# Minibinder mutations against a plasmid maintenance system killer protein

The target was the plasmid maintenance system killer protein from Actinomycetota.

Target sequence: MKVRFKGNKLEKLCTDENEMQKKRPDLKKKLRLRIKALETSETLASLPQDDPGGRWHALHGERAGTWAAELSGNWRLIIEPKPNQPHAHEITVIDITDYH

Starting binder sequence: MTEEQLIQWFLNEVEEFEQDLKEIFRKYIEEGESEEKMRRELEEAFDDLEEIFRFFMRLLEKLRAQ

Co-folded model of the target and the binder:
Amino acid sequence: MKVRFKGNKLEKLCTDENEMQKKRPDLKKKLRLRIKALETSETLASLPQDDPGGRWHALHGERAGTWAAELSGNWRLIIEPKPNQPHAHEITVIDITDYH
Amino acid sequence: MTEEQLIQWFLNEVEEFEQDLKEIFRKYIEEGESEEKMRRELEEAFDDLEEIFRFFMRLLEKLRAQ
């Protein structure tokens, strides 16, 4: 899919190996794998099958319209598909957050 | 993506896995990290490699079905 990022800081963290290692060595491997899955999957709906370890799923409530994937520990990668439909070919990485 | 590019991507992940093992053993030998912590880090590294391998195999299957 087409992968965009919400802001330059998040883009650098998700795409620059040196920045990943410097800022989030705890997440580096999983983050790299999740981004690879986004790049290689054709649609939003194919993510759960293409990257089952990511446990990709839609969020609800106040986070409706976004999807989450597992990183290390309680950390999650948050994406916003464009449009929010199963056939979406474009997504934006919007956050990396600690999940309760 | 070609099969050759996918294989090269996987080989690069294996190289990183090797570097991770070297660092885990270096900490144990040179910094006196406990055997228990070394074991946990090794198990985690192997778990991560297994996930990467499963992703690689799924993507390879997709490329062959085309």

Every structure and binding outcome here is a prediction from a modelled interface, not a measurement.

## Trial 1: R39E+F55W+R58H

R39E+F55W+R58H made a far poorer predicted binder than the starting design, which remained the parent sequence. On the binder's second helix, F55 had rested against target L33, K36, A37, D50 and D51, and R58 against target P52, while R39 had no stable partner. The variant could not be placed reliably, so its contacts offered no explanation.

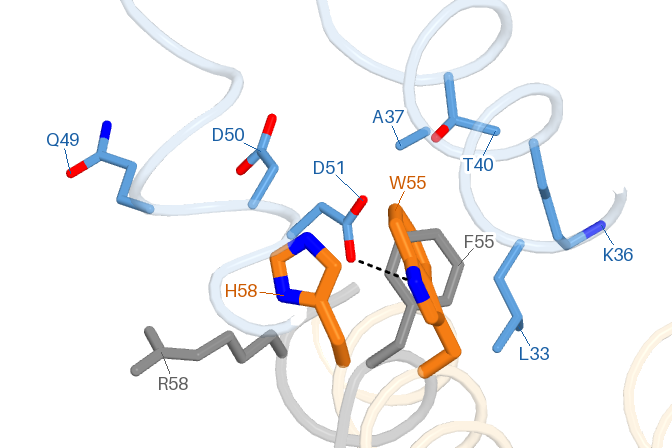
Binder F55W and R58H near target L33, K36, A37 and D50, with old side chains gray, new ones orange and target residues blue. Throughout, dashed lines are the polar contacts of just the one model drawn; a bond that most other predictions lack is treated as absent in the text.

## Trial 2: E51D+F55W

Predicted affinity decreased sharply with E51D+F55W. Binder E51 had formed salt bridges with target K30 and R34. The mutations shortened that acid and enlarged the ring one helical turn away, but without a dependable model of the complex, neither could be singled out.

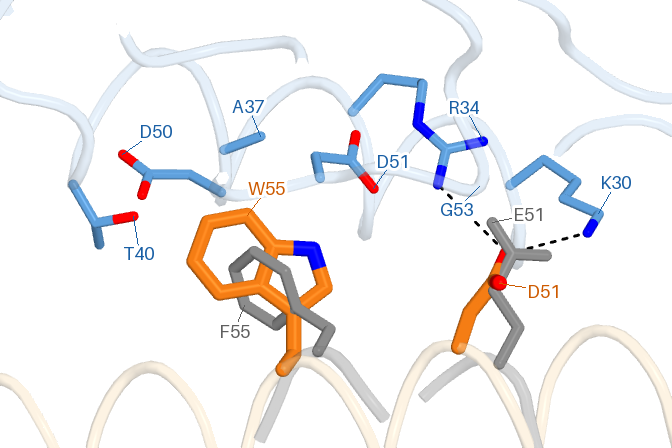
Binder F55W and E51D beside target K30, R34, A37 and D50.

## Trial 3: E16D+D20Y+R58Y

E16D+D20Y+R58Y was predicted to impair binding severely. On the binder's first helix, E16 and D20 had paired with target R32 and K29, respectively. Shortening one acid and removing the other may have weakened this attraction, though R58 changed too and no clear binding arrangement emerged.

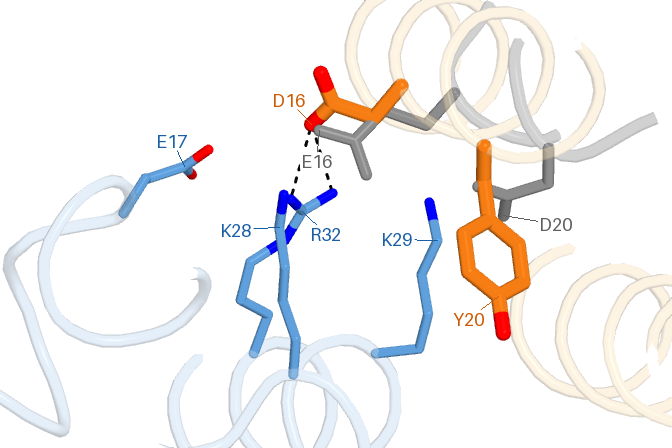
Binder E16D and D20Y with target E17, K28, K29 and R32.

## Trial 4: E51Y+F55M+L59T

With E51Y+F55M+L59T, predicted affinity was much lower. The binder gave up the charge that engaged target K30 and R34, its central aromatic ring, and the leucine touching target T40. Any of these could have mattered, as the variant's position on the target was uncertain.

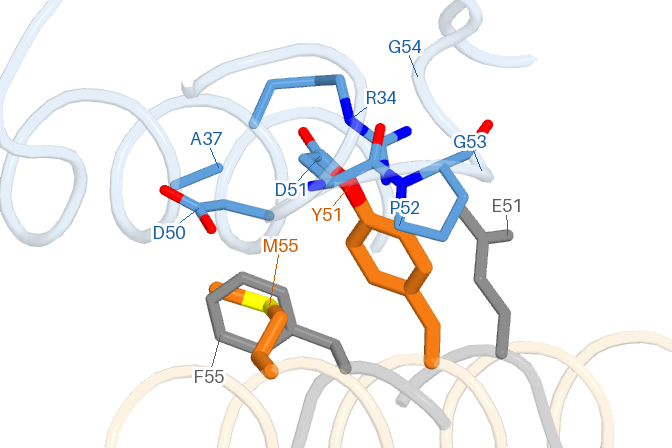
Binder E51Y and F55M near target R34, A37, D51 and G53.

## Trial 5: F55H+L59D

F55H+L59D gave a poorer predicted binder. Binder H55 hydrogen-bonded to target D51 but lacked phenylalanine's packing against target K36 and D50. Binder D59 formed a salt bridge with target K36 in place of leucine's contact with T40. The new polar bonds perhaps did not repay the loss of nonpolar surface.

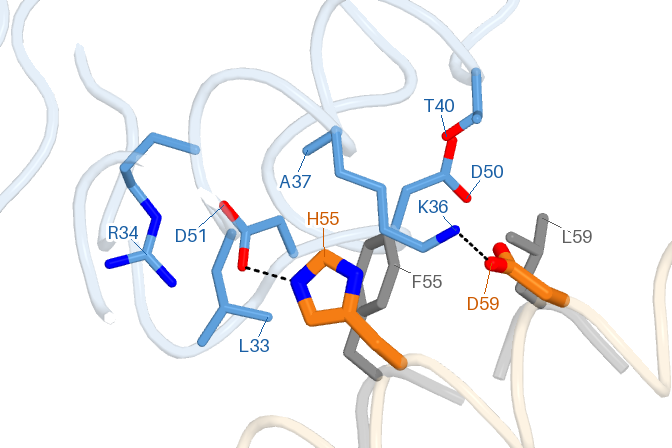
Binder F55H and L59D among target L33, K36, T40 and D51.

## Trial 6: E13D+E16Y+L59M

E13D+E16Y+L59M left predicted affinity about the same and was not kept. Binder D13 preserved the salt bridge to target R32. Y16 lost its own bridge to that arginine, but packed against it and replaced a repulsion from target E17 with a hydrogen bond. Binder M59 reached target D50 as well as T40. Gains and losses may have cancelled.

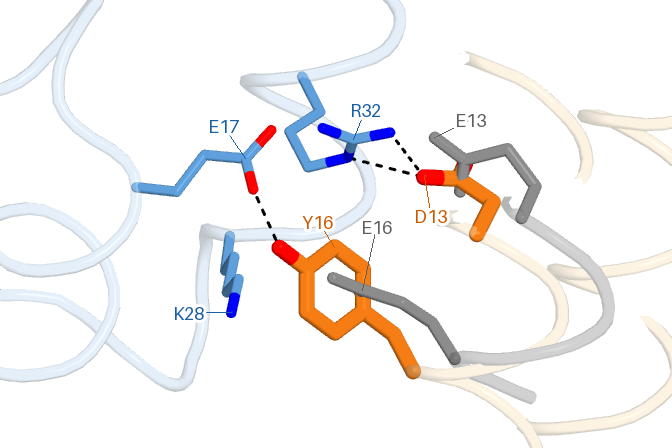
Binder E16Y and E13D facing target E17, K28 and R32.

## Trial 7: R58H+L59M

Predicted affinity was essentially unchanged by R58H+L59M, so the parent sequence stayed. Binder H58 hydrogen-bonded to target D50 instead of leaning on P52, and M59 also touched D50. Binder K62 stopped packing there, suggesting that contacts were mostly redistributed.

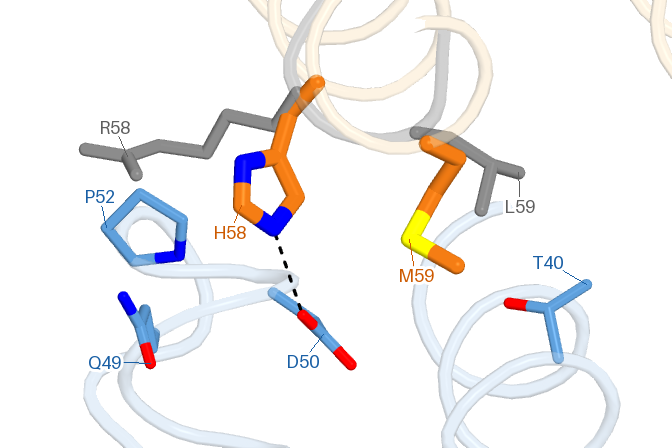
Binder R58H and L59M with target T40, Q49, D50 and P52.

## Trial 8: E13L+L59E

E13L+L59E was predicted to impair binding. Binder L13 only grazed target R32, where glutamate had made a salt bridge, and E59 hydrogen-bonded to target T40, where leucine had packed. Plausibly, a charge pair was lost with little in return, or an acid was ill suited to position 59.

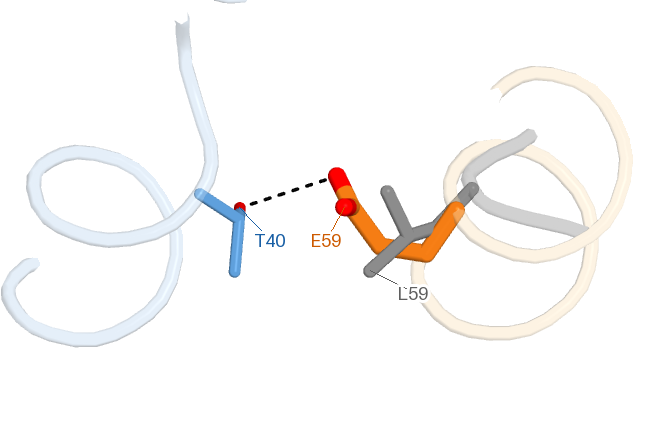
Binder L59E next to target T40.

## Trial 9: W9Y+A45E

W9Y+A45E yielded a comparable predicted binder and was set aside. The smaller ring of binder Y9 held on to target K36 but lost L33. Binder E45 added a salt bridge to target K29 where alanine had made no lasting contact, possibly offsetting that loss.

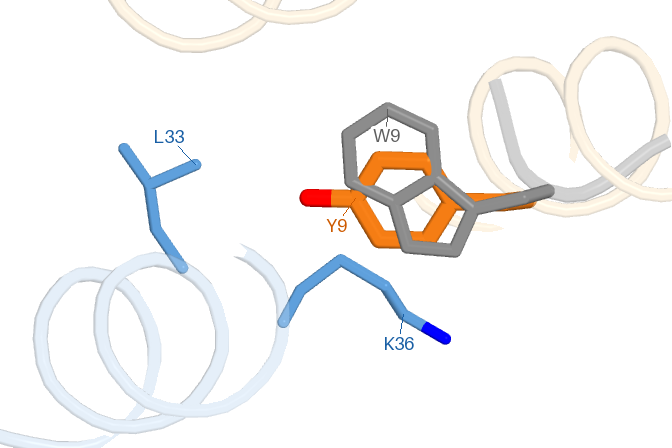
Binder W9Y beside target L33 and K36.

## Trial 10: E16D+D48R+R58M

After E16D+D48R+R58M, predicted affinity was far lower. Binder D48 had lain against target K29 and paired with K30, so an arginine there would be expected to repel both lysines. No trustworthy complex was available to confirm this or to separate it from the other mutations.

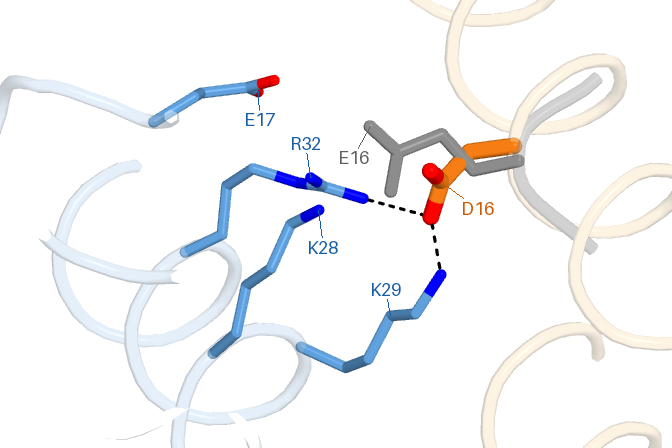
Binder E16D near target E17, K28, K29 and R32.

## Trial 11: E13W+E51D+F55Y

Predicted affinity increased greatly with E13W+E51D+F55Y, and the variant became the parent sequence. Binder W13 traded a salt bridge for packing against target K29 and R32, whose long side chains can lie along an aromatic face. Binder D51 retained the bridges to target K30 and R34, and Y55 kept all of phenylalanine's partners. Elsewhere, binder D47 gained a bridge to target K30, while L59 loosened from target T40.

Added packing around an intact charge network may explain the gain, though no mutation was isolated. E51D had also been part of the large predicted loss in trial 2, so its companions mattered.

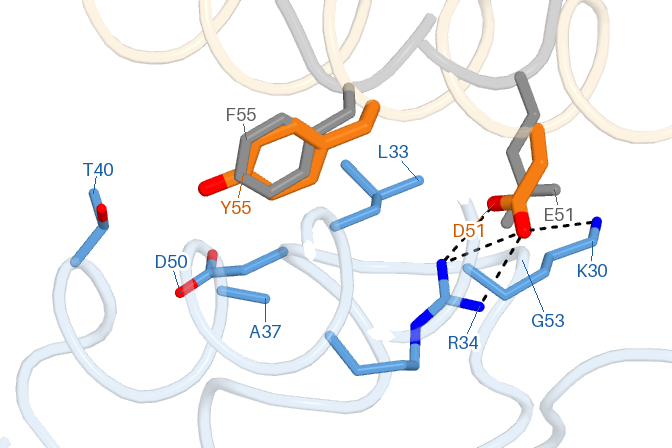
Binder E51D and F55Y among target K30, L33, R34, A37 and D50.

## Trial 12: E44K+L59M

E44K+L59M was predicted to improve binding, and both mutations joined the parent sequence. Binder E44 had lacked a steady partner, whereas K44 lay against target D26 and hydrogen-bonded to its backbone. Binder M59 packed against target D50, where leucine had merely brushed T40. The second helix may thus have been secured at both ends of the interface, although each mutation's share was unknown.

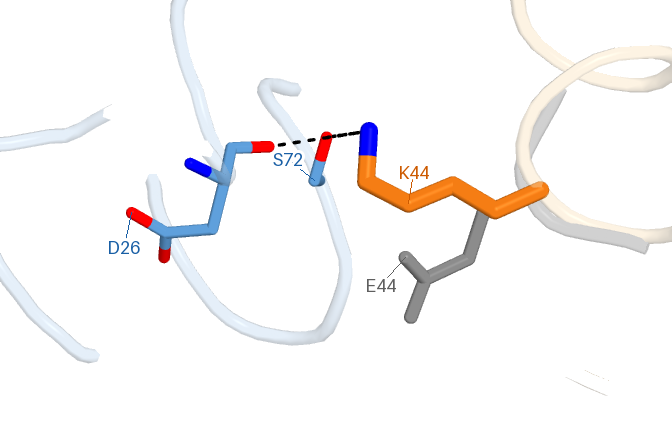
Binder E44K with target D26 and S72.

## Trial 13: D20E+D51Y+R58F

D20E+D51Y+R58F produced a much poorer predicted binder. Binder E20 still paired with target K29, and F58 shifted from target P52 to D50. Binder Y51 hydrogen-bonded to target D51 and the G53 backbone but forfeited the bridges to K30 and R34, a likely cost. Binder E16 also lost a bridge to target K29, and K44 its hydrogen bond to target D26.

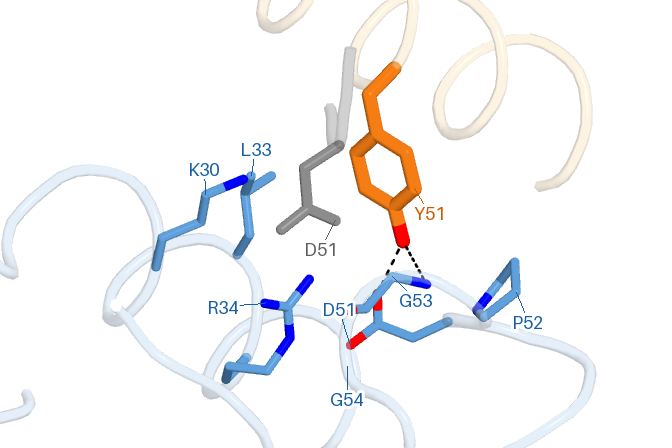
Binder D51Y near target K30, R34, D51 and G53.

## Trial 14: D20P+D51R+R54K

Predicted affinity decreased steeply with D20P+D51R+R54K. The binder lost two acids that had engaged target K29, K30 and R34, while position 54, previously near target R55, stayed positive. Proline may have disrupted the first helix and R51 may have repelled the basic patch, but the variant had no reliable placement.

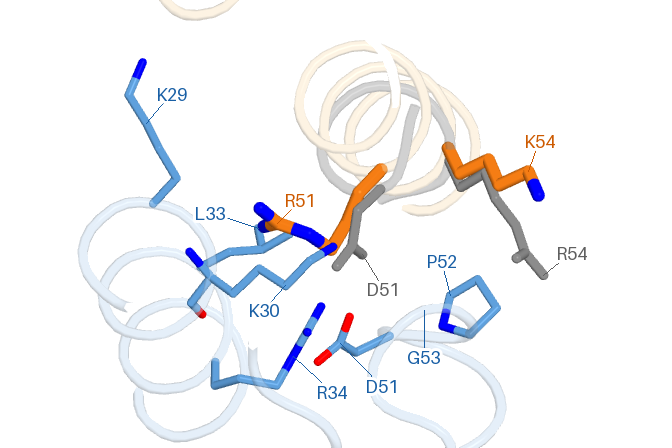
Binder D51R and R54K, overlaid on the parent's pose, beside target K30, L33, R34 and P52.

## Trial 15: F17V+D48Y

F17V+D48Y was predicted to impair binding greatly. Binder Y48 still touched target K29 but lost both the packing and the salt bridge with K30, again suggesting a need for an acid here. V17 lost phenylalanine's faint contact with target K29, as did binder W13 and E16 their firmer ones.

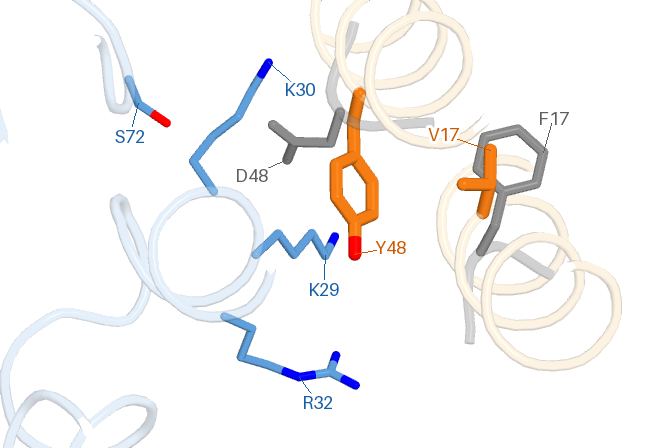
Binder D48Y and F17V with target K29, K30, R32 and S72.

## Trial 16: D48L+D51A+R58E

For D48L+D51A+R58E, predicted affinity was far lower. Binder D48 and D51 had both bridged to target K30, and the latter also to R34, which nonpolar side chains cannot do. This was a plausible cause, but the arginine against target P52 changed too, and the modelled complex was too uncertain to interpret.

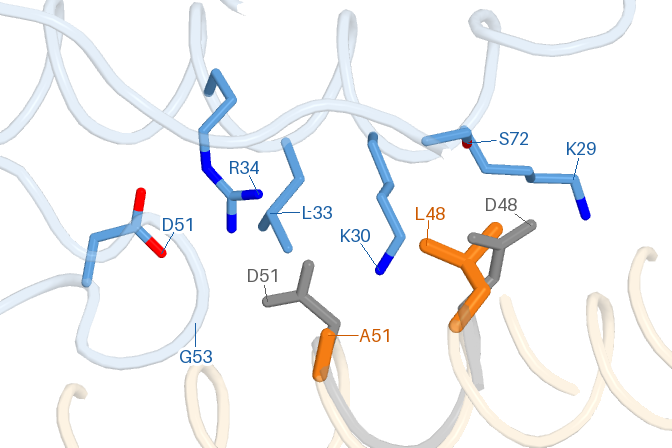
Binder D51A and D48L, superimposed on the parent's pose, near target K29, K30, L33 and R34.

## Trial 17: W9F+W13E+Y55W

W9F+W13E+Y55W left predicted affinity roughly level, and the parent sequence was retained. Binder F9 lost target L33, though binder I52 gained it. E13 restored the salt bridge to target R32, and W55 kept tyrosine's partners except target D50. Tryptophan could therefore fit at position 55 in this background, and the contacts did not explain the contrast with trials 1 and 2.

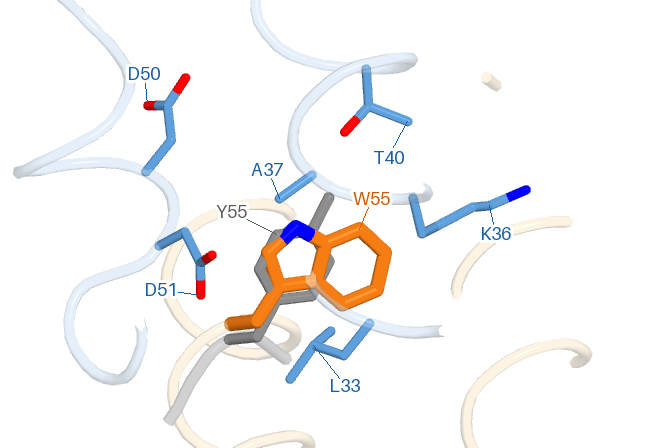
Binder Y55W among target L33, K36, A37, D50 and D51.

## Final design

The best design came from trial 12. It carried E13W+E44K+E51D+F55Y+L59M and was a far better predicted binder than the start.

Final binder sequence: MTEEQLIQWFLNWVEEFEQDLKEIFRKYIEEGESEEKMRRELEKAFDDLEDIFRYFMRMLEKLRAQ

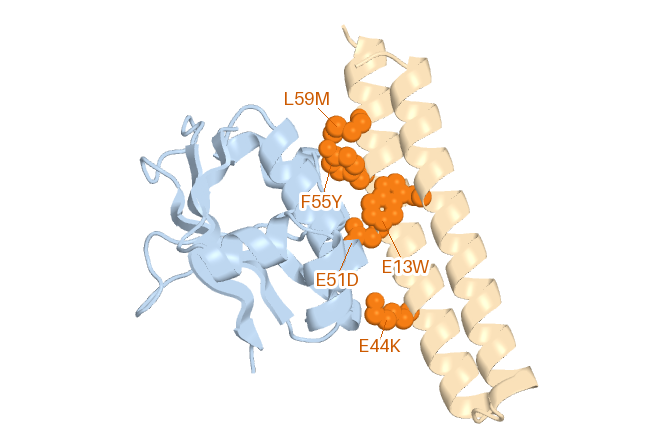
The final complex, with the target pale blue, the binder pale orange and side chains that differ from the start as orange spheres.

## What the target wants from a binder

The predictions favored acids facing target K29, K30, R32 and R34, supplied by binder E16, D20, D47, D48 and D51. Every variant that removed the negative charge at binder position 20, 48 or 51 was a far poorer predicted binder. Mutations always came in groups, however, so preferences at single positions are inferences.

They also favored a large aromatic at binder position 55, covering target L33, K36 and A37, with another aromatic at 9 against target K36. Binder position 13 could meet target R32 with either tryptophan or an acid. At the edges, the best design placed K44 against target D26, and M59 and K62 against target D50.

The predictions argued against neutral or positive replacements for the central acids, proline within the first helix, and combinations that shortened E16 to aspartate, put histidine or methionine at 55, or placed an acid at 59.